# Antibody mutations against a bacterial carrier domain

One glutamate on the target's acidic, helical face was held by two arginines in the starting design, one from each antibody chain. The target was a carrier domain-containing protein from Gammaproteobacteria bacterium SG8_31, and the binder was an antibody Fv. All structures and effects on binding described here were computed predictions, not laboratory measurements.

Target sequence: MATYEECLKIVRDVLGDQLEPGKTADEKDALVADLGMGSLQMLELVVEIEDLLDISLPLNQLPEIQTVEDFARMLESVSAGSSQ

Starting design: VH: QVQLVQSGAEVKKPGSSVKVSCKASGGTFIDDGISWVRQAPGQGLEWMGWIRVFTGRTNYAQKFQGRVIITADESSNTAYMELNSLKSEDTAVYYCAKVPSKLARLLGLSNTDPFDIWGQGTMVTVSS VL: DIVLTQTPLSLPVSLGDQASISCRSSQSKEYEYRSTSLHWYLQKPGQSPKLLIYKVSNRASGVPDRFSGSGSGTDFTLKISRVEAEDLGVYFCSQLGKGRRLTFGAGTKLELK

The two are predicted to dock like this:
């Protein structure tokens, strides 16, 4: 089970791999507007996190995910539903 | 069942380049990343770099940065690894490998049993 | 980047023995969530590596149940409950690090005494 802060760290870490060198993702950044993520980059983020954590993320919630915080909250909720 | 078939052995002179191909048969690249790994005679496995076929995004091992170019052509289900400025120590068997991924689920293909598949290897010999 | 340390580098056995191979990751504690990307491969002479165990403990298709993987954090183990002749070869662990950068252990050669 992961806390929100742990989930945020994971999301920021994976985003850091996708962003330009030296650029970081802040909790309130908009994934599209501030970080420039398109549809393929979004899928890549999901795939990376699913592969890293061996989990399935709810794809039907992706359209509602706008910020780094939104993604971390979604990850937290999935983590809370899994005791392992 | 997906198989990765690589191009044939090559003999190269120092200073030249080699481009090895890796074609998927019996399936598609669309859902996974492809890694390139080499093995010098009698040595272990050395990762060179990776590409996510669908997006074209690459990441290279620092040792090969500036000398390696990994590309993919989704329409032909083929990935390529080009290594430039060859030296004798680049003599090795070069493998492509597909790493298990959940990308297929995200693209609506719904078969989620990932497999890790290696090509048969391509011997590249660099000699004067 | 991650360094994977395999022990032993050579493991002489008799057929029927139990074999145990260790893989230790240098991955820092703050990245321990990446431990699920730990895989095991067997390379037989003249062949490409073949996946045995993926994500620490999952047997790949067609892999006999005498192979098992375990571990967490930085310490991982591959066990063979009863070694058969077809199991001889070199075993590698691998792990994905930051940016899907793949790392391999140096290998463990499983060979007859």
């Amino acid at each position: 089970m992961a806390t929100y802060e742990e989930c945020l760290k994971i999301v920021r870490d994976v985003l850091g791999d996708q962003l330009e060198p030296g650029k970081t993702a802040d909790e309130k950044d908009a994934l599209v507007a501030d970080l420039g993520m398109g549809s393929l980059q979004m899928l890549e983020l999901v795939v990376e996190i699913e592969d890293l954590l061996d989990i399935s993320l709810p794809l039907n919630q992706l359209p509602e995910i706008q910020t780094v915080e939104d993604f971390a909250r979604m990850l937290e909720s999935v983590s809370a539903g899994s005791s392992q | 069942q997906v198989q990765l078939v690589q191009s044939g052995a090559e003999v190269k002179k120092p200073g030249s380049s080699v481009k090895v191909s890796c074609k998927a048969s019996g399936g598609t690249f669309i859902d996974d990343g492809i890694s390139w790994v080499r093995q010098a005679p009698g040595q272990g496995l050395e990762w060179m770099g990776w590409i996510r076929v669908f997006t074209g995004r690459t990441n290279y091992a620092q040792k090969f940065q500036g000398r390696v170019i990994i590309t993919a052509d989704e329409s032909s289900n083929t990935a390529y690894m080009e290594l430039n400025s060859l030296k004798s120590e680049d003599t090795a068997v070069y493998y492509c490998a597909k790493v298990p991924s959940k990308l297929a689920r995200l693209l609506g293909l719904s078969n989620t049993d990932p497999f890790d598949i290696w090509g048969q290897g391509t011997m590249v010999t660099v000699s004067s | 980047d991650i360094v994977l340390t395999q022990t032993p580098l050579s493991l002489p056995v008799s057929l029927g023995d139990q074999a145990s191979i260790s893989c230790r990751s240098s991955q820092s504690k703050e990245y321990e969530y990446r431990s699920t990307s730990l895989h095991w491969y067997l390379q037989k002479p003249g062949q490409s590596p073949k996946l045995l165990i993926y994500k620490v403990s999952n047997r790949a298709s067609g892999v006999p149940d005498r192979f098992s993987g375990s571990g967490s954090g930085t310490d991982f183990t591959l066990k063979i409950s009863r070694v058969e002749a077809e199991d001889l070869g070199v075993y590698f662990c691998s792990q994905l690090g930051k940016g899907r950068r793949l790392t391999f252990g140096a290998g463990t050669k499983l060979e007859l005494k």

Numbering is sequential along each chain. Antibody residues are marked VH or VL, and unmarked residues, such as that glutamate, Glu48, belong to the target. Each candidate was built from and compared with the reference, the best design so far.

1. VH p.Arg52Lys + p.Arg57Lys + p.Ser101Gly + VL p.Tyr33Ala altered three loops. In CDR-H2, VH Arg52 had formed salt bridges with Glu44 and Glu48, and VH Arg57 with Glu44. VH Ser101 had grazed Val47 and Asp51, while VL Tyr33 had rested on Ile10 and hydrogen-bonded to Asp13. The candidate was predicted to bind worse. It had no reliable pose, and no single mutation could be blamed.

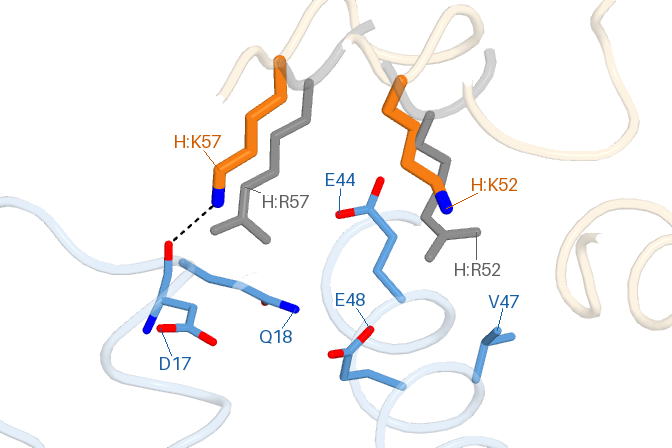
VH p.Arg52Lys + p.Arg57Lys near Asp17, Glu44 and Glu48, with old side chains gray, new ones orange and target residues blue. Throughout, dashed lines are the polar contacts of just the one model drawn; some don't hold up in repeat predictions, and the text doesn't count them.

2. VH p.Phe54Trp + p.Arg57Gln + p.Lys102Leu + p.Arg105Tyr enlarged a ring that had touched Leu40 and replaced three basic residues, paired respectively with Glu44, Asp54 and Glu50. Together they were predicted to weaken binding. The new contacts were uncertain, but removing three positive charges probably reduced attraction to this acidic surface.

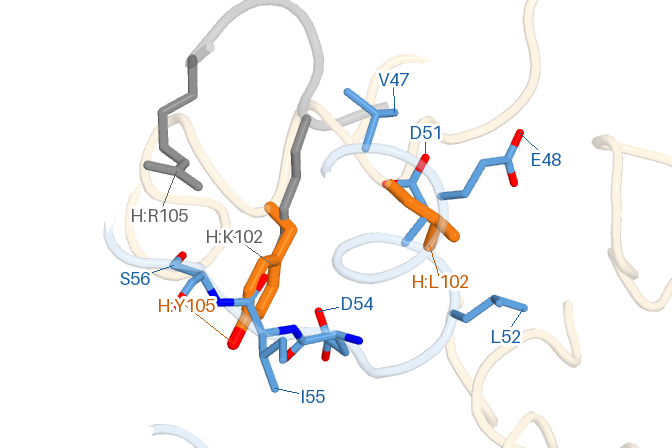
VH p.Lys102Leu + p.Arg105Tyr overlaid on the reference pose, near Asp51, Asp54 and Ser56.

3. VH p.Phe54Ala + p.Leu106Val + VL p.Tyr31Trp + p.Thr36Val changed four uncharged residues. VH Phe54 had lain against Leu40, and VH Leu106, in CDR-H3, against Leu43, Val46, Val47 and Leu59. The two VL residues had only brushed the target. Binding was predicted to diminish. No dependable pose emerged, though the shorter VH side chains may have covered the hydrophobic patch less well.

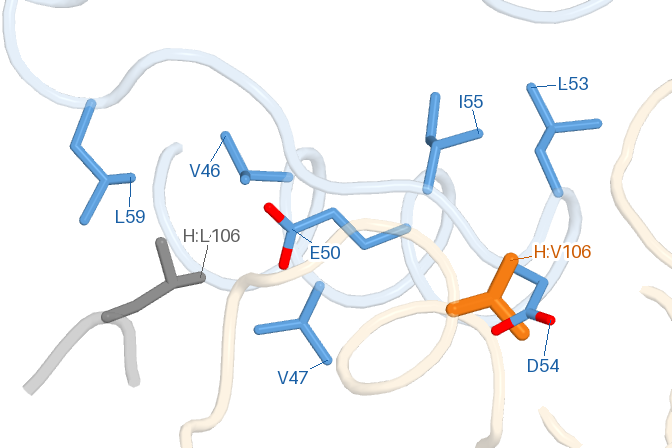
VH p.Leu106Val overlaid on the reference pose, near Val46, Val47 and Leu59.

4. VH p.Phe54Tyr + p.Ser101Arg + VL p.Tyr33Arg + p.Arg34Val involved both chains. VH Phe54 had touched Leu40, and VH Ser101 had sat near Val47 and Asp51. In CDR-L1, VL Tyr33 had met Ile10 and Asp13, and VL Arg34 had leaned on Leu52. This set was predicted to weaken binding. The antibody could not be placed with confidence, leaving the cause open, but extra net positive charge was evidently not enough.

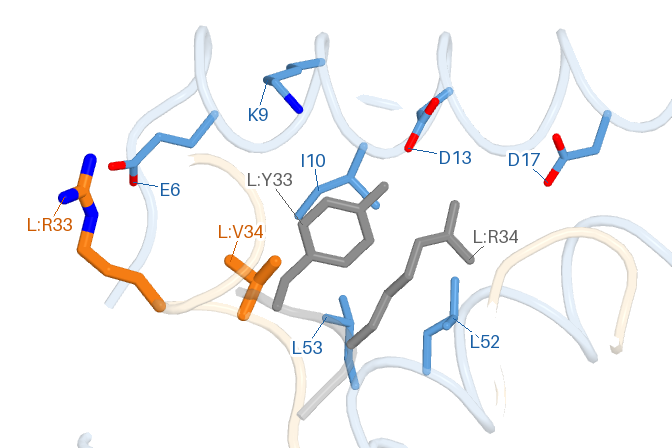
VL p.Tyr33Arg + p.Arg34Val overlaid on the reference pose, near Ile10, Asp13 and Leu52.

5. VH p.Ser101Thr added a methyl group to a CDR-H3 serine in marginal contact with Val47 and Asp51. Predicted binding stayed about the same, and the reference was kept. Threonine touched the same residues just as lightly, suggesting that the methyl was tolerated but had little to do.

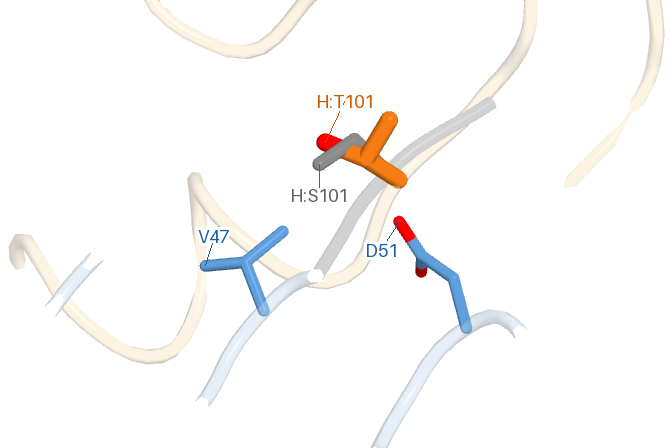
VH p.Ser101Thr beside Val47 and Asp51.

6. VH p.Phe54Met + p.Thr55Ala + VL p.Lys98Ser + p.Arg100Leu replaced two CDR-H2 residues lying against Leu40 and two basic residues in CDR-L3. VL Lys98 had touched Asp17, and VL Arg100 had formed salt bridges with Glu48 and Asp51. The result was predicted to bind worse. Its pose was unresolved, and the loss of positive charge was a plausible cause that was not separated from the other changes.

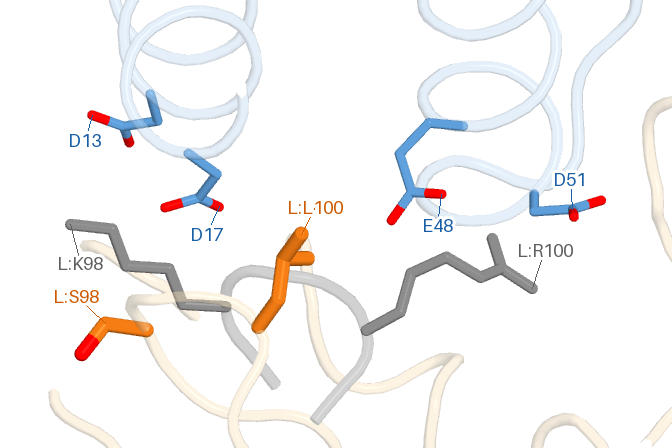
VL p.Lys98Ser + p.Arg100Leu with Asp13, Asp17, Glu48 and Asp51.

7. VH p.Phe54Leu exchanged the ring resting on Leu40 for a smaller aliphatic side chain. It was predicted to leave binding essentially unchanged and was not carried forward. The leucine made no consistent contact, VH Lys102 lost its bonds to Asp51 and Asp54, and VH Leu106 no longer touched Val46. These contacts therefore seemed to contribute little.

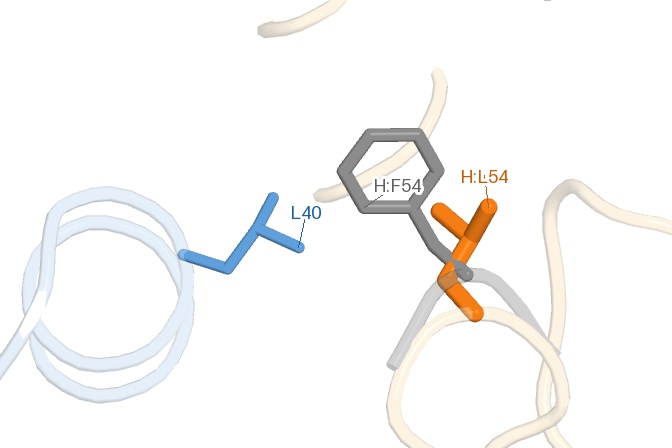
VH p.Phe54Leu beside Leu40.

8. VH p.Arg57Lys shortened a CDR-H2 residue that had hydrogen-bonded to the Asp17 backbone, touched Gln18 and formed a salt bridge with Glu44. The mutation was predicted to strengthen binding, and this candidate became the reference. Lysine kept the backbone bond and lay against Glu44 without the salt bridge. The contacts did not readily explain the gain.

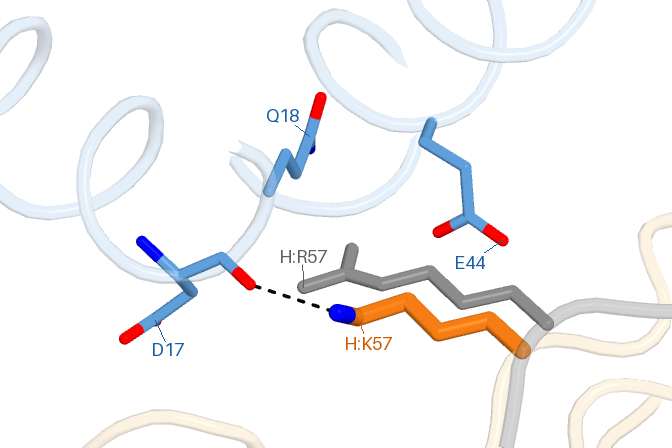
VH p.Arg57Lys among Asp17, Gln18 and Glu44.

9. VL p.Arg100Thr replaced the CDR-L3 arginine that had packed against Glu48 and Asp51 and paired with both charges. Binding was predicted to weaken sharply, and no trustworthy pose remained. Threonine, short and neutral, presumably could not stand in for a guanidinium group spanning two carboxylates.

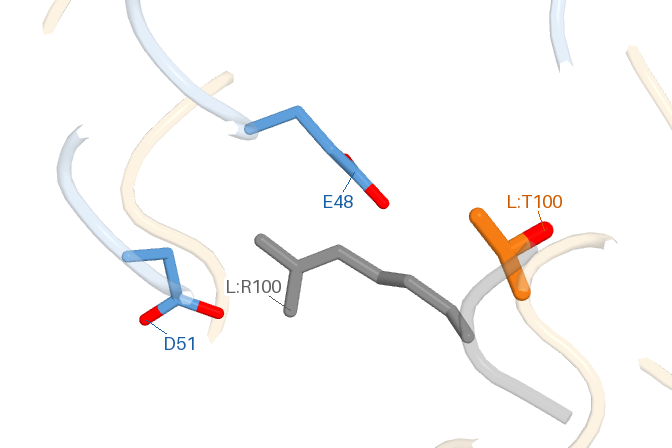
VL p.Arg100Thr facing Glu48 and Asp51.

10. VL p.Gly99Asp put a side chain on the neighboring glycine, whose backbone had hydrogen-bonded to Asp17. This candidate was predicted to bind far worse. Its contacts could not be established, but the new carboxylate probably repelled Asp17 and may have disturbed the loop.

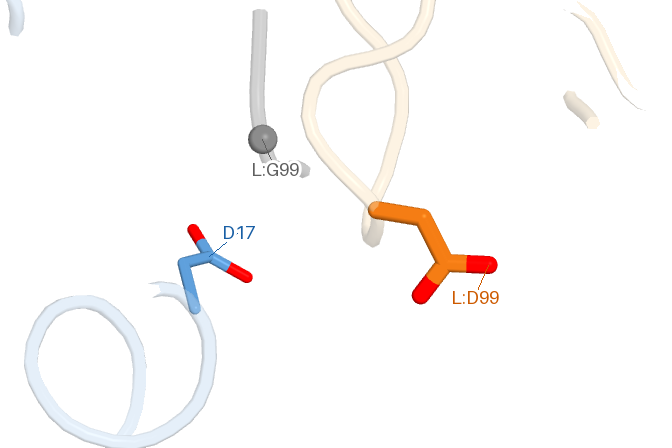
VL p.Gly99Asp overlaid on the reference pose, beside Asp17.

11. VH p.Arg52Asp + p.Thr55Asn + p.Leu103Val + VL p.Tyr31Arg changed four contact residues. In the reference, VH Arg52 had paired with Glu44 and Glu48, and VH Thr55 had hydrogen-bonded to Glu44. VH Leu103 had covered Leu43 and Val47, and VL Tyr31 had touched Asp13. The combination was predicted to diminish binding greatly and gave no reliable pose. Reversing a charge beside two glutamates was a likely contributor, though its share was unknown.

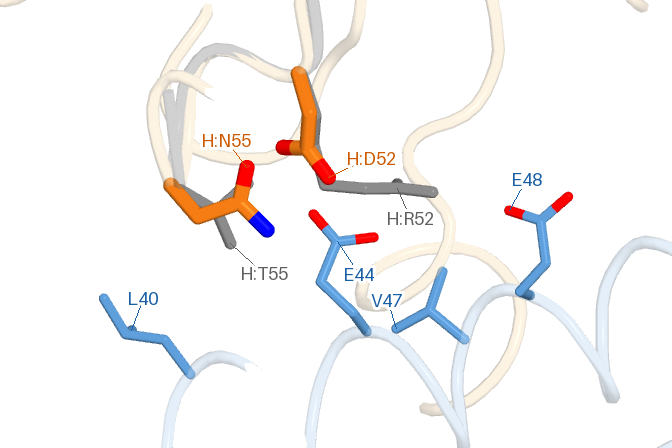
VH p.Arg52Asp + p.Thr55Asn overlaid on the reference pose, near Leu40, Glu44 and Glu48.

12. VH p.Thr55Asn alone replaced the threonine that had both packed against Glu44 and hydrogen-bonded to it. Much weaker binding was predicted, with the pose again uncertain. The polar amide of asparagine may have suited this spot near Leu40 poorly, offering neither the hydroxyl geometry of threonine nor its nonpolar methyl.

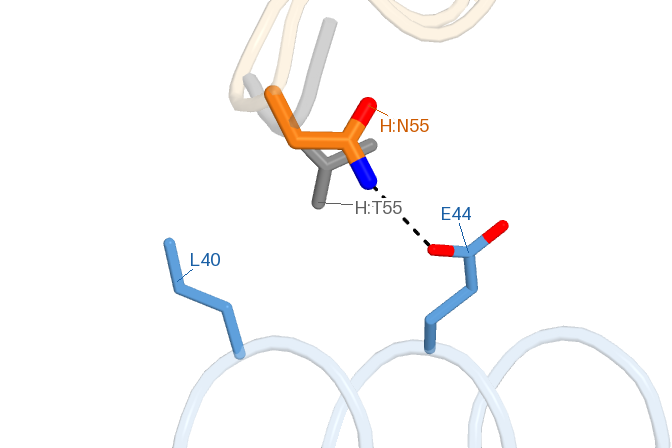
VH p.Thr55Asn with Leu40 and Glu44.

13. VH p.Ser101Pro substituted the CDR-H3 serine that had skimmed Val47 and Asp51. It was predicted to weaken binding severely, and the complex could not be modelled with confidence. Since threonine had been tolerated here, the likely cause lay in the backbone: proline restricts its angles and removes an amide hydrogen, which could have reshaped the loop.

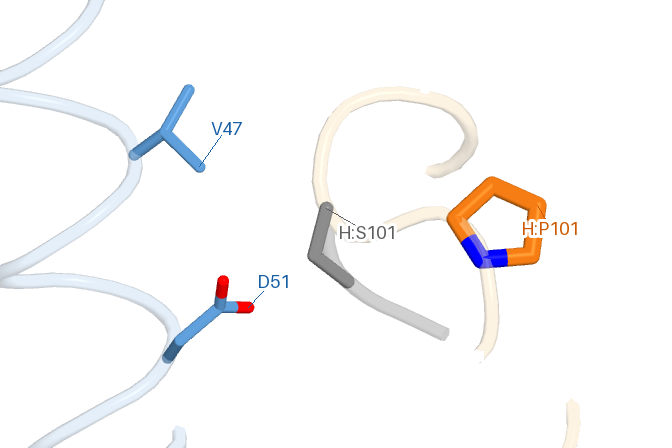
VH p.Ser101Pro overlaid on the reference pose, near Val47 and Asp51.

14. VH p.Thr55Leu + p.Arg105Lys + VL p.Ser37Arg + p.Gly99Arg spanned four loops. VH Thr55 had bonded to Glu44, while VH Arg105 had paired with Glu50 and touched Ser56 and Leu59. VL Ser37, in CDR-L1, had made no lasting contact, and VL Gly99 had offered only its backbone to Asp17. The set was predicted to boost binding greatly, and the candidate became the reference. In a shifted pose, VH Leu55 lay against Leu40 and Glu44, and VL Arg37 formed salt bridges with Glu48 and Asp51 while resting on Leu52. VL Arg99 kept the original backbone bond, added hydrogen bonds to the backbones of Gly16, Asp17 and Leu19, and reached Pro21. VH Lys57 gained a bond to the Gln18 backbone, whereas VH Lys105 had no stable partner and VH Arg52 lost its bridge to Glu48. The two new arginines plausibly anchored VL, but no mutation was tested alone.

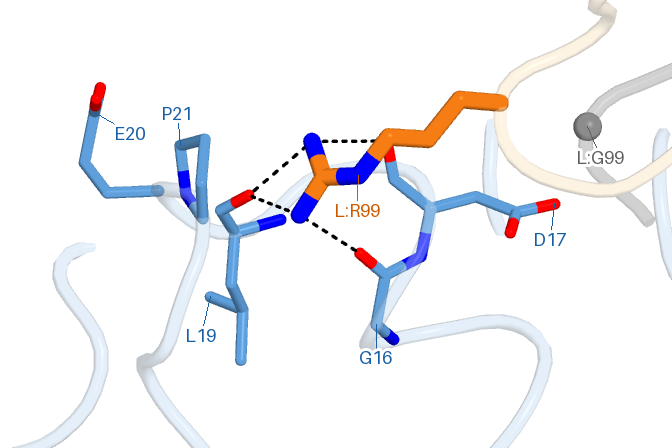
VL p.Gly99Arg with Gly16, Asp17, Leu19, Glu20 and Pro21.

15. VH p.Thr28Asn + p.Leu55Ser + p.Lys57Arg + VL p.Arg37Tyr combined a CDR-H1 position lacking steady contacts with three interface positions. VH Leu55 had covered Leu40 and Glu44, VH Lys57 had bonded to the Gln18 backbone, and VL Arg37 had bridged Glu48 and Asp51. The candidate was predicted to bind much worse. Without a dependable pose, lost nonpolar packing and lost salt bridges were only probable explanations.

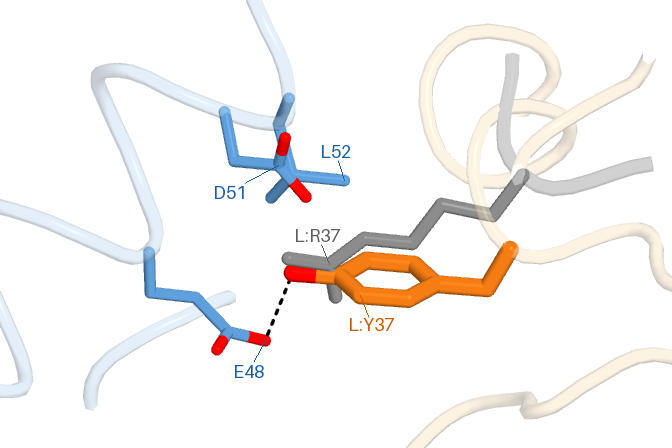
VL p.Arg37Tyr near Glu48, Asp51 and Leu52.

16. VH p.Leu55Thr + p.Lys57Arg + VL p.Arg37Asn + p.Arg99Gly replaced residues that had engaged, respectively, Leu40 and Glu44, Gln18, Glu48 and Asp51, and the stretch from Gly16 to Pro21. These mutations were predicted to diminish binding steeply. VH Thr55 and VL Asn37 made only glancing contacts, and VL Gly99 kept just its backbone bond to Asp17. Salt bridges returned between VH Arg57 and Glu44 and between VH Arg52 and Glu48, but apparently could not make up for the lost reach of the longer side chains.

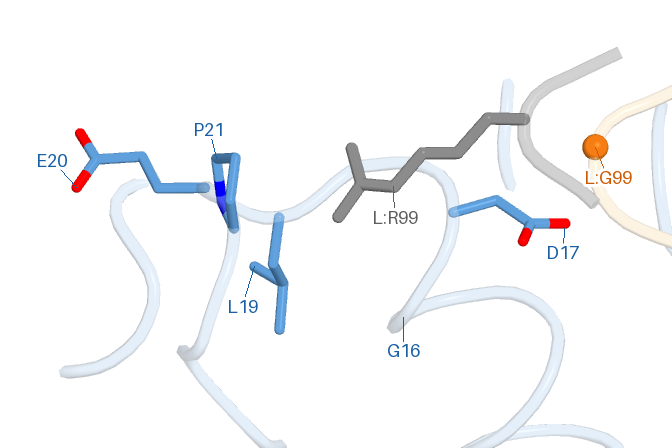
VL p.Arg99Gly beside Gly16, Asp17, Leu19 and Pro21.

17. VL p.Arg34Tyr + p.Arg37His + p.Lys98Arg + p.Arg99Tyr exchanged four basic residues. VL Arg34 had paired with Asp13 and Asp17, VL Arg37 with Glu48 and Asp51, and VL Lys98 with Asp13, while VL Arg99 had held the backbone around Asp17. Binding was predicted to weaken greatly. VL Tyr34 lay on Leu52 and VL His37 bonded to the backbones of Asp51 and Leu52, but VL Arg98 found no steady partner and VL Tyr99 scarcely reached Asp17. None of the four formed a salt bridge, suggesting that ring packing was a poor substitute for charge here.

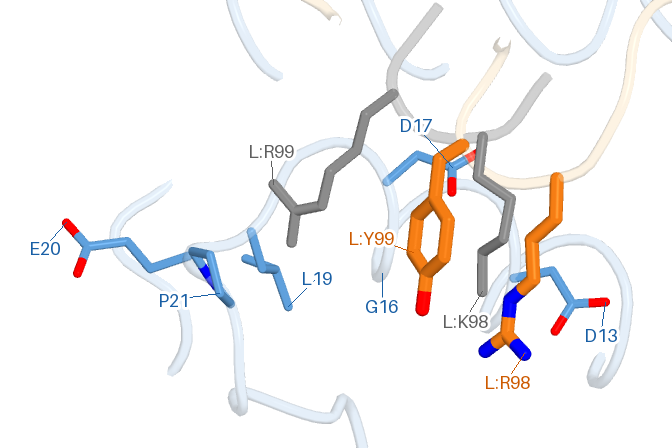
VL p.Lys98Arg + p.Arg99Tyr near Asp13, Asp17 and Pro21.

The best design overall was candidate 14, carrying VH p.Thr55Leu + p.Arg57Lys + p.Arg105Lys + VL p.Ser37Arg + p.Gly99Arg. It was predicted to bind far better than the starting design, with moderate confidence in the modelled interface.

Final design: VH: QVQLVQSGAEVKKPGSSVKVSCKASGGTFIDDGISWVRQAPGQGLEWMGWIRVFLGKTNYAQKFQGRVIITADESSNTAYMELNSLKSEDTAVYYCAKVPSKLAKLLGLSNTDPFDIWGQGTMVTVSS VL: DIVLTQTPLSLPVSLGDQASISCRSSQSKEYEYRSTRLHWYLQKPGQSPKLLIYKVSNRASGVPDRFSGSGSGTDFTLKISRVEAEDLGVYFCSQLGKRRRLTFGAGTKLELK

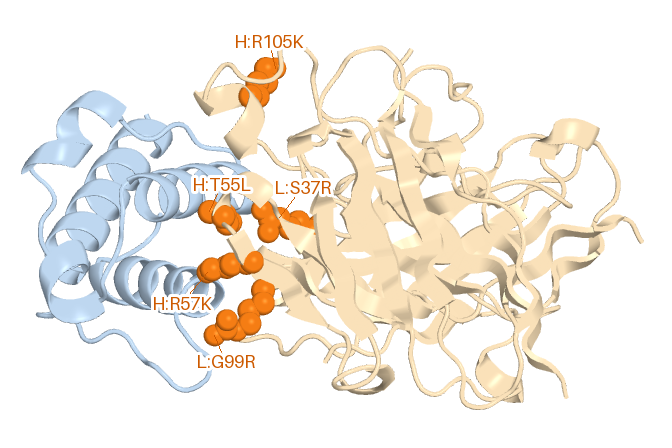
The whole final complex, with the target pale blue, the binder pale orange and side chains that differ from the start as orange spheres.

Against this target, the predictions favored long, positively charged side chains placed at two acidic clusters. VL Arg37, VL Arg100, VL Lys55 and VH Arg52 together served Glu44, Glu48, Asp51 and Asp54, with single-mutation support for VL Arg100. VL Arg34 and VL Lys98 served the cluster of Asp13 and Asp17, while VL Arg99 and VH Lys57 hydrogen-bonded to the nearby backbone. Lysine was preferred to arginine at VH 57. The favored design also covered the nonpolar patches, with VH Leu55, VH Leu103, VH Leu106 and VH Leu107 over Leu40, Leu43 and Val47, and VL Tyr33 over Ile10, Leu52 and Leu53. Support for VH Leu55, VL Arg37 and VL Arg99 came only from combined mutations.

The predictions tolerated leucine at VH 54 and threonine at VH 101. They disfavored an acid at VL 99, a short neutral residue at VL 100, asparagine at VH 55, proline at VH 101, and combinations that stripped basic residues from the interface.